Q: The target is a YdhG-like domain-containing protein: MKSDEVDDFLGALWMSDEPRYQLVKRVRELIHSVDPKISEEVKYGGLLYSARSPFCGLFSYERHVALEFSRGAELPDRHQVLEGEGKLRRHIKIDKVGDLFKKNVREYVSLAFLAASQPLPRKGAAARAAAGVATPPVPAGPDAA

The starting minibinder is: MSLEEIIKAAEELQKKVKKQKGKEVSHDAFSLLLEIADALEEEAEDPKERKKVVKTLMKAYKKGMDKKSVEKALKTLKKIAKKAKKQQ

A model of the two together, with the target as the first chain:
Amino acid sequence: MKSDEVDDFLGALWMSDEPRYQLVKRVRELIHSVDPKISEEVKYGGLLYSARSPFCGLFSYERHVALEFSRGAELPDRHQVLEGEGKLRRHIKIDKVGDLFKKNVREYVSLAFLAASQPLPRKGAAARAAAGVATPPVPAGPDAA
Amino acid sequence: MSLEEIIKAAEELQKKVKKQKGKEVSHDAFSLLLEIADALEEEAEDPKERKKVVKTLMKAYKKGMDKKSVEKALKTLKKIAKKAKKQQ
């Protein structure tokens, strides 16, 4: 059922805006390349990605694609590409495939995935962890051959 | 975020959405809507109110998340926040 909803979402996008569909496809491929355990579902008009917990969403608009990080304020933003006025949510605007390299998108997806792969802290601990820089668990590195 | 801060944030976003041109909501505005919903879900003590927050966003989603549906969602979220504040 969820894969059917994703297929329907992508099919509708292909029919209405094929160049945007191609961009979305490339961003999806980047996200899934980070880890095969990342799940995908349609939610809130976009594609929501989860590890142990949800960590980003991909939203397609007429003039841009936005990659929304639900706890983006807690990610190190060394390239200064995260946008947003909320307390936690940040996003990266992606207008074309080249932006994936130019804005270091894979780095942010990897960081968000690692954060979302940890057990959830007690309420309030996320703010403390951001200040103290919690060490994420190192997953057993799969040697994908 | 306190309930008072949530109400203020919803009012600020209502103004921003009302001023947007066209029928499509920008992601900047949608990201703020998600922030408000997240905060309200955390602050609401009553599980029924938390469920109503989620249902409100799902209704806007089913209508295509256009300007009108987001404005309606904001009105509902603000009502939920005000009710919860009166119960504190």

A: None of these binders has been made or tested, so all structures and outcomes are predictions.

Q: Does changing the binder's Glu35 to Gly and Tyr61 to Leu improve binding?

A: No, predicted binding is worse. Glu35 hydrogen-bonds to the target backbone at Lys87, Leu88 and Arg89, while binder Tyr61 rests on target Gly45. The variant has no reliable pose, but glycine lacks the carboxylate that holds that loop, which may contribute.

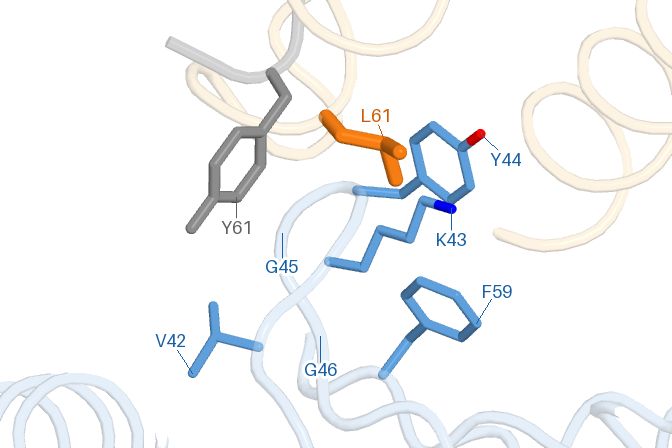
Binder Tyr61 to Leu near target Gly45 and Phe59, with the old side chain gray, the new one orange and target residues blue. Each close-up shows one of several predicted models, with close polar atoms joined by dashes; the description keeps to bonds found in a majority of the models.

Q: Would Glu5 to Trp with Leu57 to Glu disrupt binding?

A: Yes, binding is predicted to suffer. The first substitution removes a salt bridge to target Lys87, and the second puts a charge where leucine lay against target Tyr44. Either could hurt, and the new contacts are uncertain.

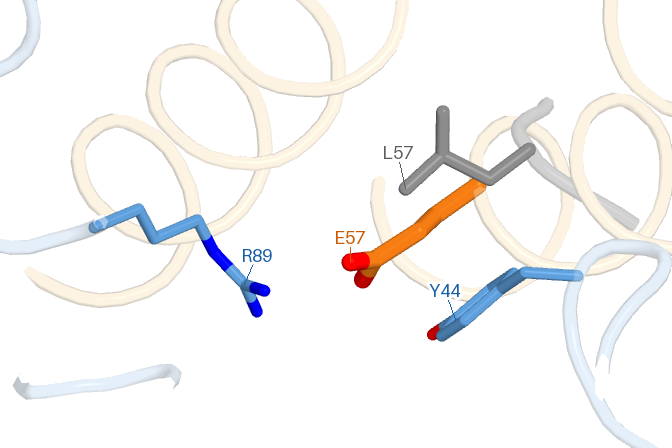
Leu57 to Glu beside target Tyr44 and Arg89.

Q: With Phe30 to Trp and Asp38 to Lys, is binding tighter or looser?

A: Looser, by prediction. Phe30 only grazes target Phe59 and Tyr61, whereas Asp38 forms a salt bridge with target Arg89. Lysine could turn that attraction into repulsion, though no dependable pose emerges and the tryptophan may also matter.

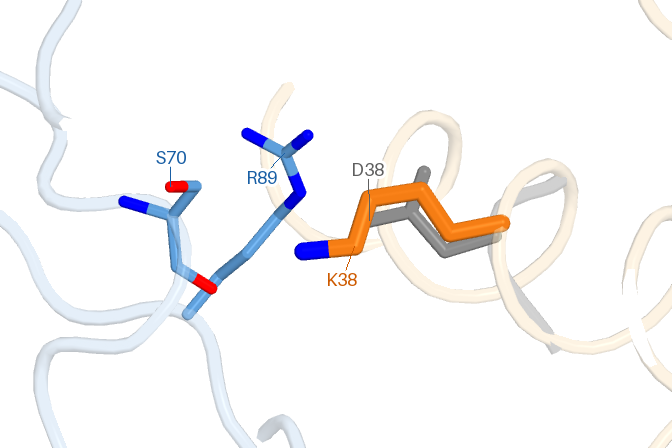
Asp38 to Lys near target Ser70 and Arg89.

Q: Up, down or flat: binding after Glu5 to Lys and Met58 to Leu?

A: Down, as modelled. Met58 has little contact with target Tyr44, while Glu5 pairs with target Lys87. Two facing lysines are a plausible cause, but this variant cannot be placed with confidence.

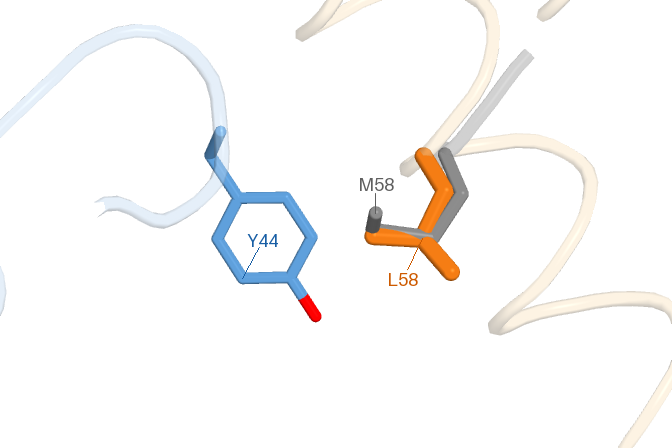
Met58 to Leu beside target Tyr44.

Q: Is it fair to say that Ser31 to Ala outperforms the starting design?

A: No, it is predicted to underperform. Ser31, on helix 2, hydrogen-bonds to Glu68 in a target strand. The new pose is uncertain, but alanine differs only by the missing hydroxyl, suggesting that this bond matters.

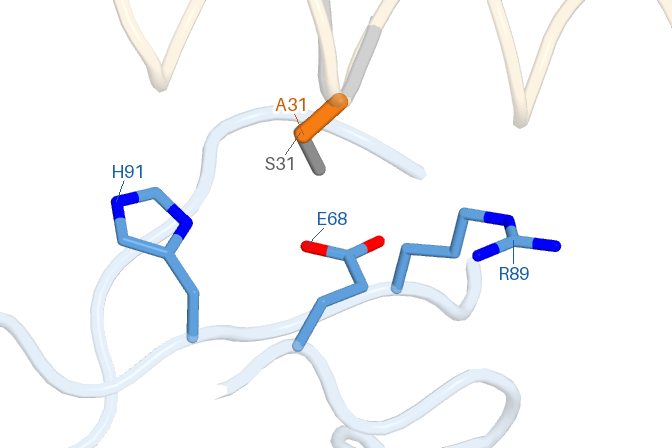
Ser31 to Ala near target Glu68, Arg89 and His91.

Q: Do Glu5 to Lys and Leu34 to Met improve binding?

A: No, computed binding is worse. Leu34 nestles among target Tyr44, Phe59 and Arg89, where flexible methionine might fit less well, and the salt bridge to target Lys87 is again given up. The two effects cannot be separated, and the pose is unresolved.

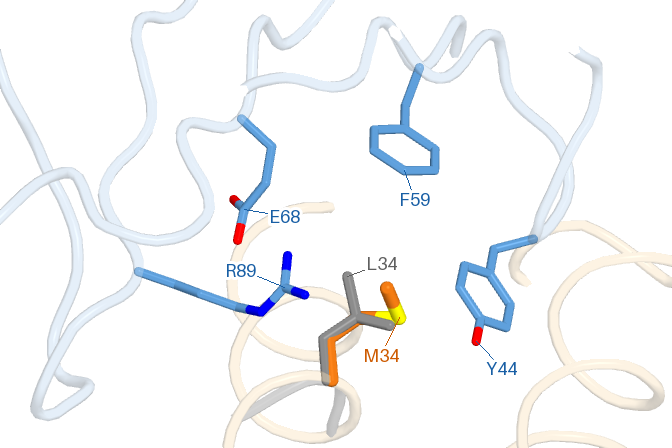
Leu34 to Met among target Tyr44, Phe59 and Arg89.

Q: Would Met58 to Gln disrupt binding?

A: No, it greatly enhances predicted binding, making this the best design so far. On helix 3, methionine only brushes target Tyr44, while glutamine packs against it, and binder Tyr61 gains contact with target Phe59. A polar amide may suit this spot and help the helix settle.

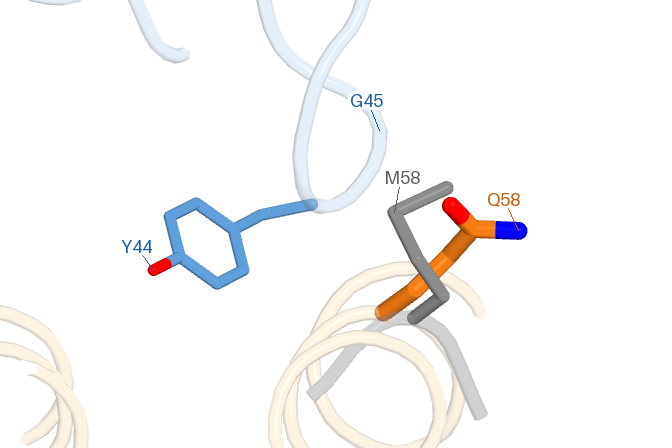
Met58 to Gln beside target Tyr44 and Gly45.

Q: Keeping Gln58, do His27 to Ser and binder Tyr61 to His tighten or loosen binding?

A: They are predicted to tighten it, and both carry forward. His27 touches target Phe59, Tyr61, Ala66 and His91; the smaller serine hydrogen-bonds to target His91 and meets Lys93, giving up bonds to target Tyr61 and Glu68. Binder His61 keeps tyrosine's bond to the target's Ser60 backbone and adds one at Gly45. Either smaller residue may fit better, although Gln58 loses its packing.

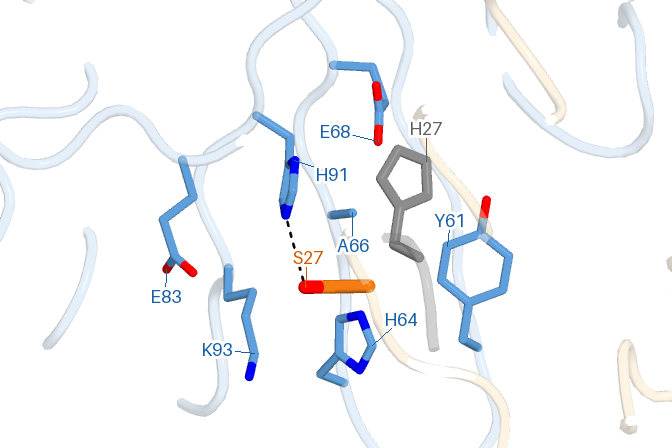
His27 to Ser near target Tyr61, Glu68, His91 and Lys93.

Q: Up, down or flat after Glu41 to Gly?

A: Far down, in the prediction. Glu41 makes a salt bridge with target Lys43 and a hydrogen bond with target Tyr44. Glycine keeps neither and may also destabilize helix 2.

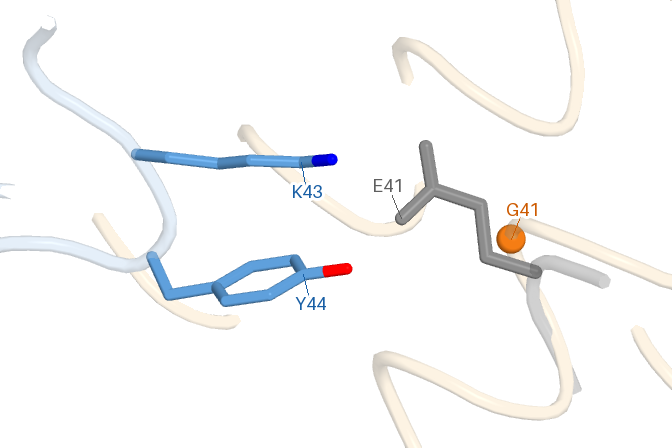
Glu41 to Gly beside target Lys43 and Tyr44.

Q: Does Phe30 to Leu with Val54 to Glu outperform the best design so far?

A: Yes, it is expected to bind better, and both substitutions stay. Leu30 retains phenylalanine's contact with target Tyr61 but not His64. Glu54 lies against target Tyr44, as valine did, and also reaches target Lys43. Their opposite charges may help, though neither substitution is assessed alone.

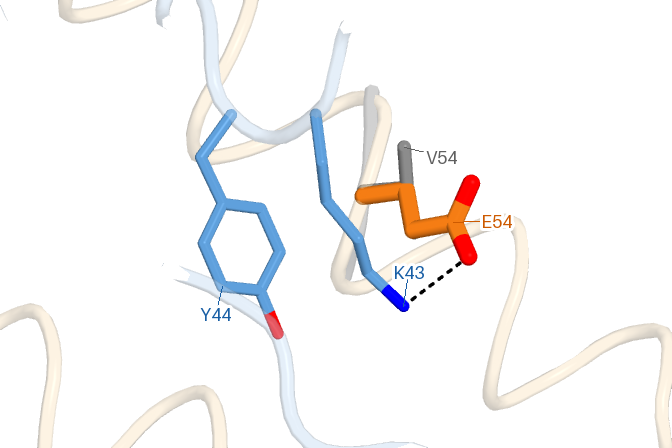
Val54 to Glu beside target Lys43 and Tyr44.

Q: Do Lys21 to Glu and Glu54 to Asp improve binding?

A: No, predicted binding stays about the same, so neither is kept. Binder loop position 21 has no lasting target contact either way. Asp54 preserves the charge and the packing against target Lys43 and Tyr44. It adds a bond to the latter's backbone, and Gln58 regains its packing, without evident benefit.

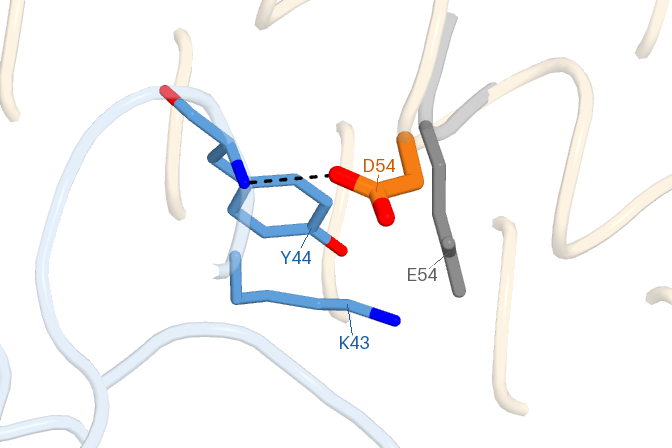
Glu54 to Asp beside target Lys43 and Tyr44.

Q: Would Leu34 to Tyr and Glu41 to Trp disrupt binding?

A: Yes, severely, as modelled. Tyr34 keeps most of leucine's neighbours, trading target Glu68 for Tyr61. Trp41 leans on target Lys43 but loses glutamate's salt bridge and hydrogen bond, and binder Ala37 parts from target Tyr44. Crowding and lost polar bonds could both contribute.

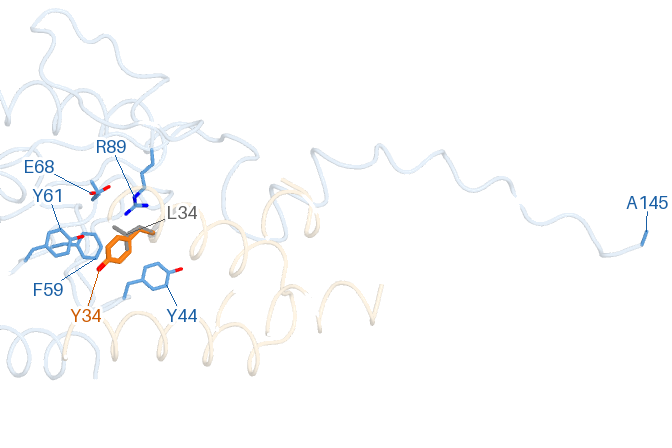
Leu34 to Tyr among target Tyr44, Phe59, Tyr61 and Arg89.

Q: Is binding tighter or looser with Glu35 to Asn and Met65 to Glu?

A: Looser, the prediction says. The shorter Asn35 loses the backbone bonds to target Lys87 through Arg89 and scarcely reaches that loop. Binder loop residue 65 leaves target Tyr61 and bonds to the target backbone from Glu62 to His64, which apparently does not compensate.

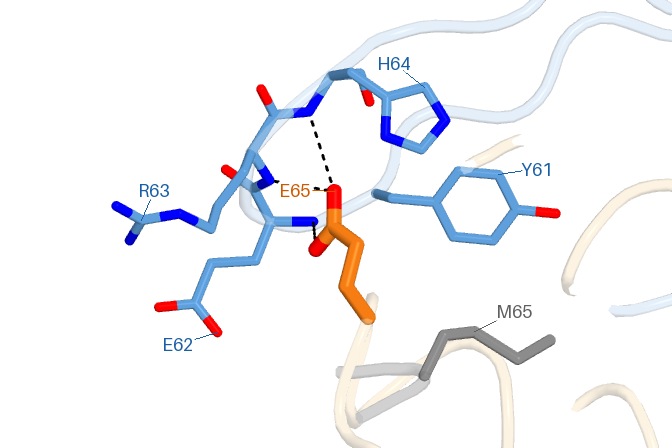
Met65 to Glu near target Tyr61, Glu62, Arg63 and His64.

Q: Up, down or flat after Leu30 to Val and Leu32 to Pro?

A: Sharply down, as computed. Val30 still meets target Tyr61, and proline forfeits only a faint touch on target Glu85 and Gly86. However, binder Ser27 and Ser31 also lose packing, suggesting that proline distorts helix 2.

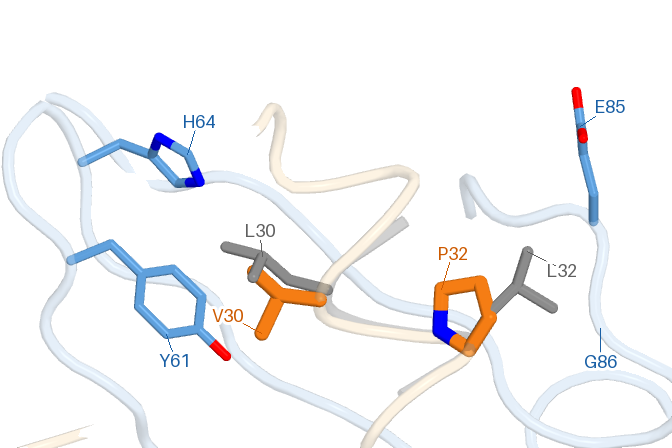
Leu30 to Val and Leu32 to Pro near target Tyr61, Glu85 and Gly86.

Q: Does Ser27 to His with Gln58 to Lys outperform the best design so far?

A: No, it is predicted to fall far short. His27 bonds to target His64 and Glu68 instead of His91, binder Glu24 comes near the like-charged target Glu62, and binder His61 leaves target Tyr61. Residue 58 only skims target Tyr44 either way, so histidine's bulk may be shifting the fit.

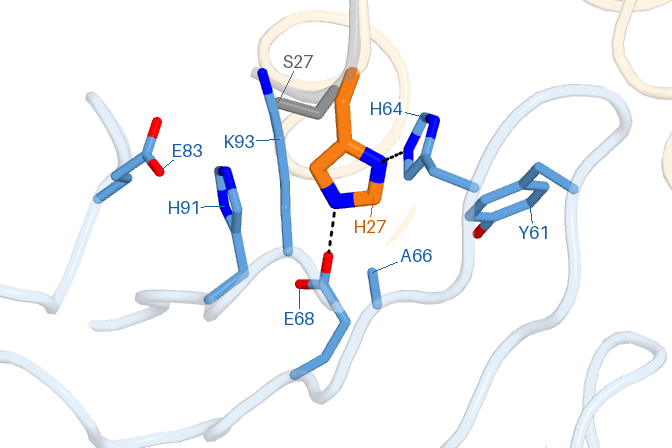
Ser27 to His near target His64, Glu68 and His91.

Q: Does Ser27 to His improve binding when paired with Leu30 to Tyr?

A: No, predicted binding is far worse. Tyr30 rests on target Tyr61 as leucine does, while His27 again switches hydrogen-bond partners and Glu24 again approaches target Glu62. The repetition points toward histidine without isolating it.

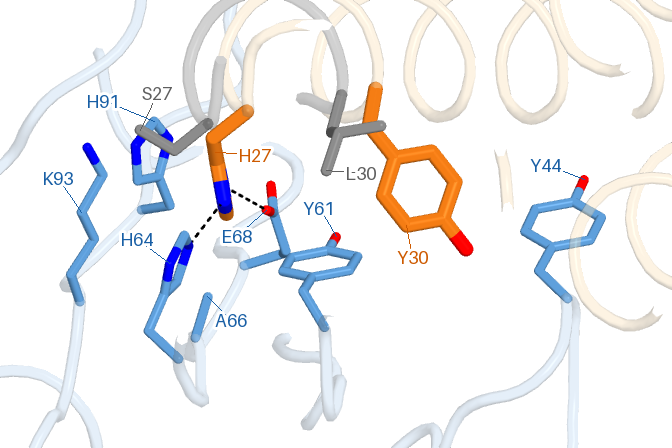
Ser27 to His and Leu30 to Tyr near target Tyr61, His64 and Glu68.

Q: Would Ser31 to Leu and Ala37 to Phe disrupt binding?

A: Yes, the predicted loss is large. Ser31 bonds to target Glu68, and Ala37 sits against target Tyr44, bonding to it through its own backbone. No trustworthy pose results, but leucine lacks the hydroxyl, and both replacements may be too bulky.

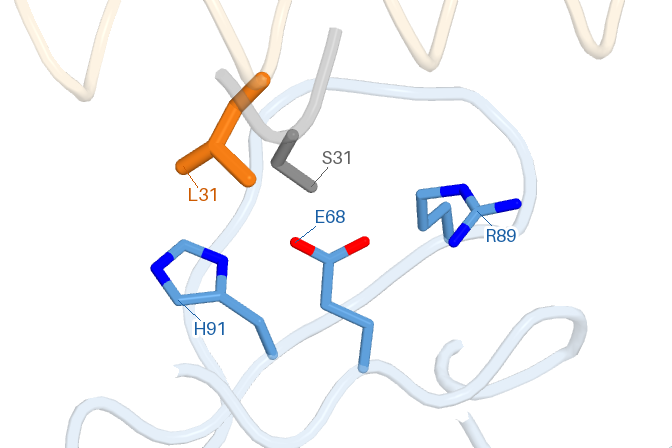
Ser31 to Leu near target Glu68, Arg89 and His91.

Q: Tighter or looser with Gln58 to Ala and binder Gln87 to Glu?

A: Neither; expected binding is about equal, and the pair is not kept. Binder position 87, on helix 4, makes no stable target contact, and either residue at 58 only brushes target Tyr44 and Gly45. Glutamine now seems dispensable, so its contacts do not fully explain the earlier gain.

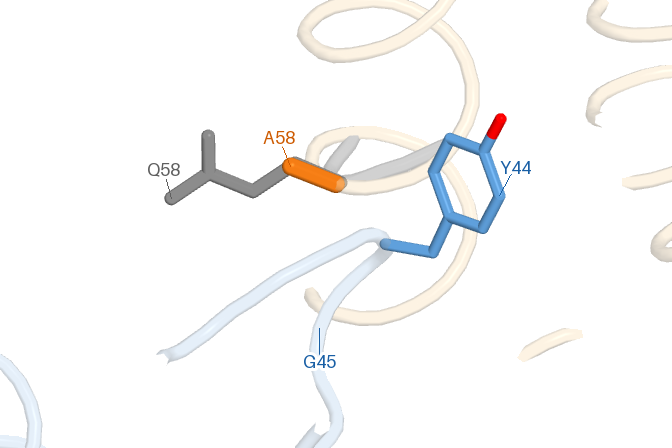
Gln58 to Ala beside target Tyr44 and Gly45.

Q: Which design is best overall?

A: The one carrying Met58 to Gln, His27 to Ser, Tyr61 to His, Phe30 to Leu and Val54 to Glu, predicted to bind far better than the start: MSLEEIIKAAEELQKKVKKQKGKEVSSDALSLLLEIADALEEEAEDPKERKKVEKTLQKAHKKGMDKKSVEKALKTLKKIAKKAKKQQ

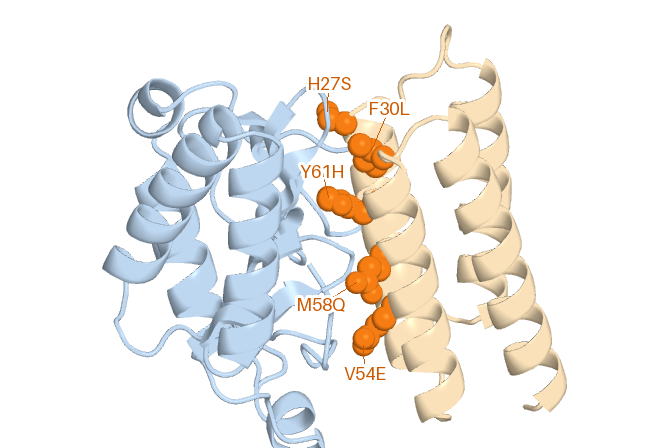
The final complex, with the target pale blue, the binder pale orange and side chains that differ from the start as orange spheres.

Q: What does this target want from a binder?

A: The predictions favor an unbroken helix 2 with well-placed acids: Glu35 for the target backbone at Lys87 through Arg89, Asp38 for target Arg89, and Glu41 for target Lys43 and Tyr44. Leucines at 30 and 34 cover the target's aromatic residues. Small side chains suit the close approaches, with Ser27 at target His91, Ser31 at target Glu68 and Ala37 at target Tyr44.

On helix 3, they favor an acid at 54 near target Lys43, Leu57 against target Tyr44, and His61 bonding to the target backbone. Position 58 does better with glutamine than methionine, and alanine appears tolerated.

They argue against lysine at binder positions 5 and 38, bulk at 27, 31, 34 and 37, and glycine or proline in helix 2. Only positions 31, 41 and 58 are changed alone, so the other preferences are inferred from paired substitutions.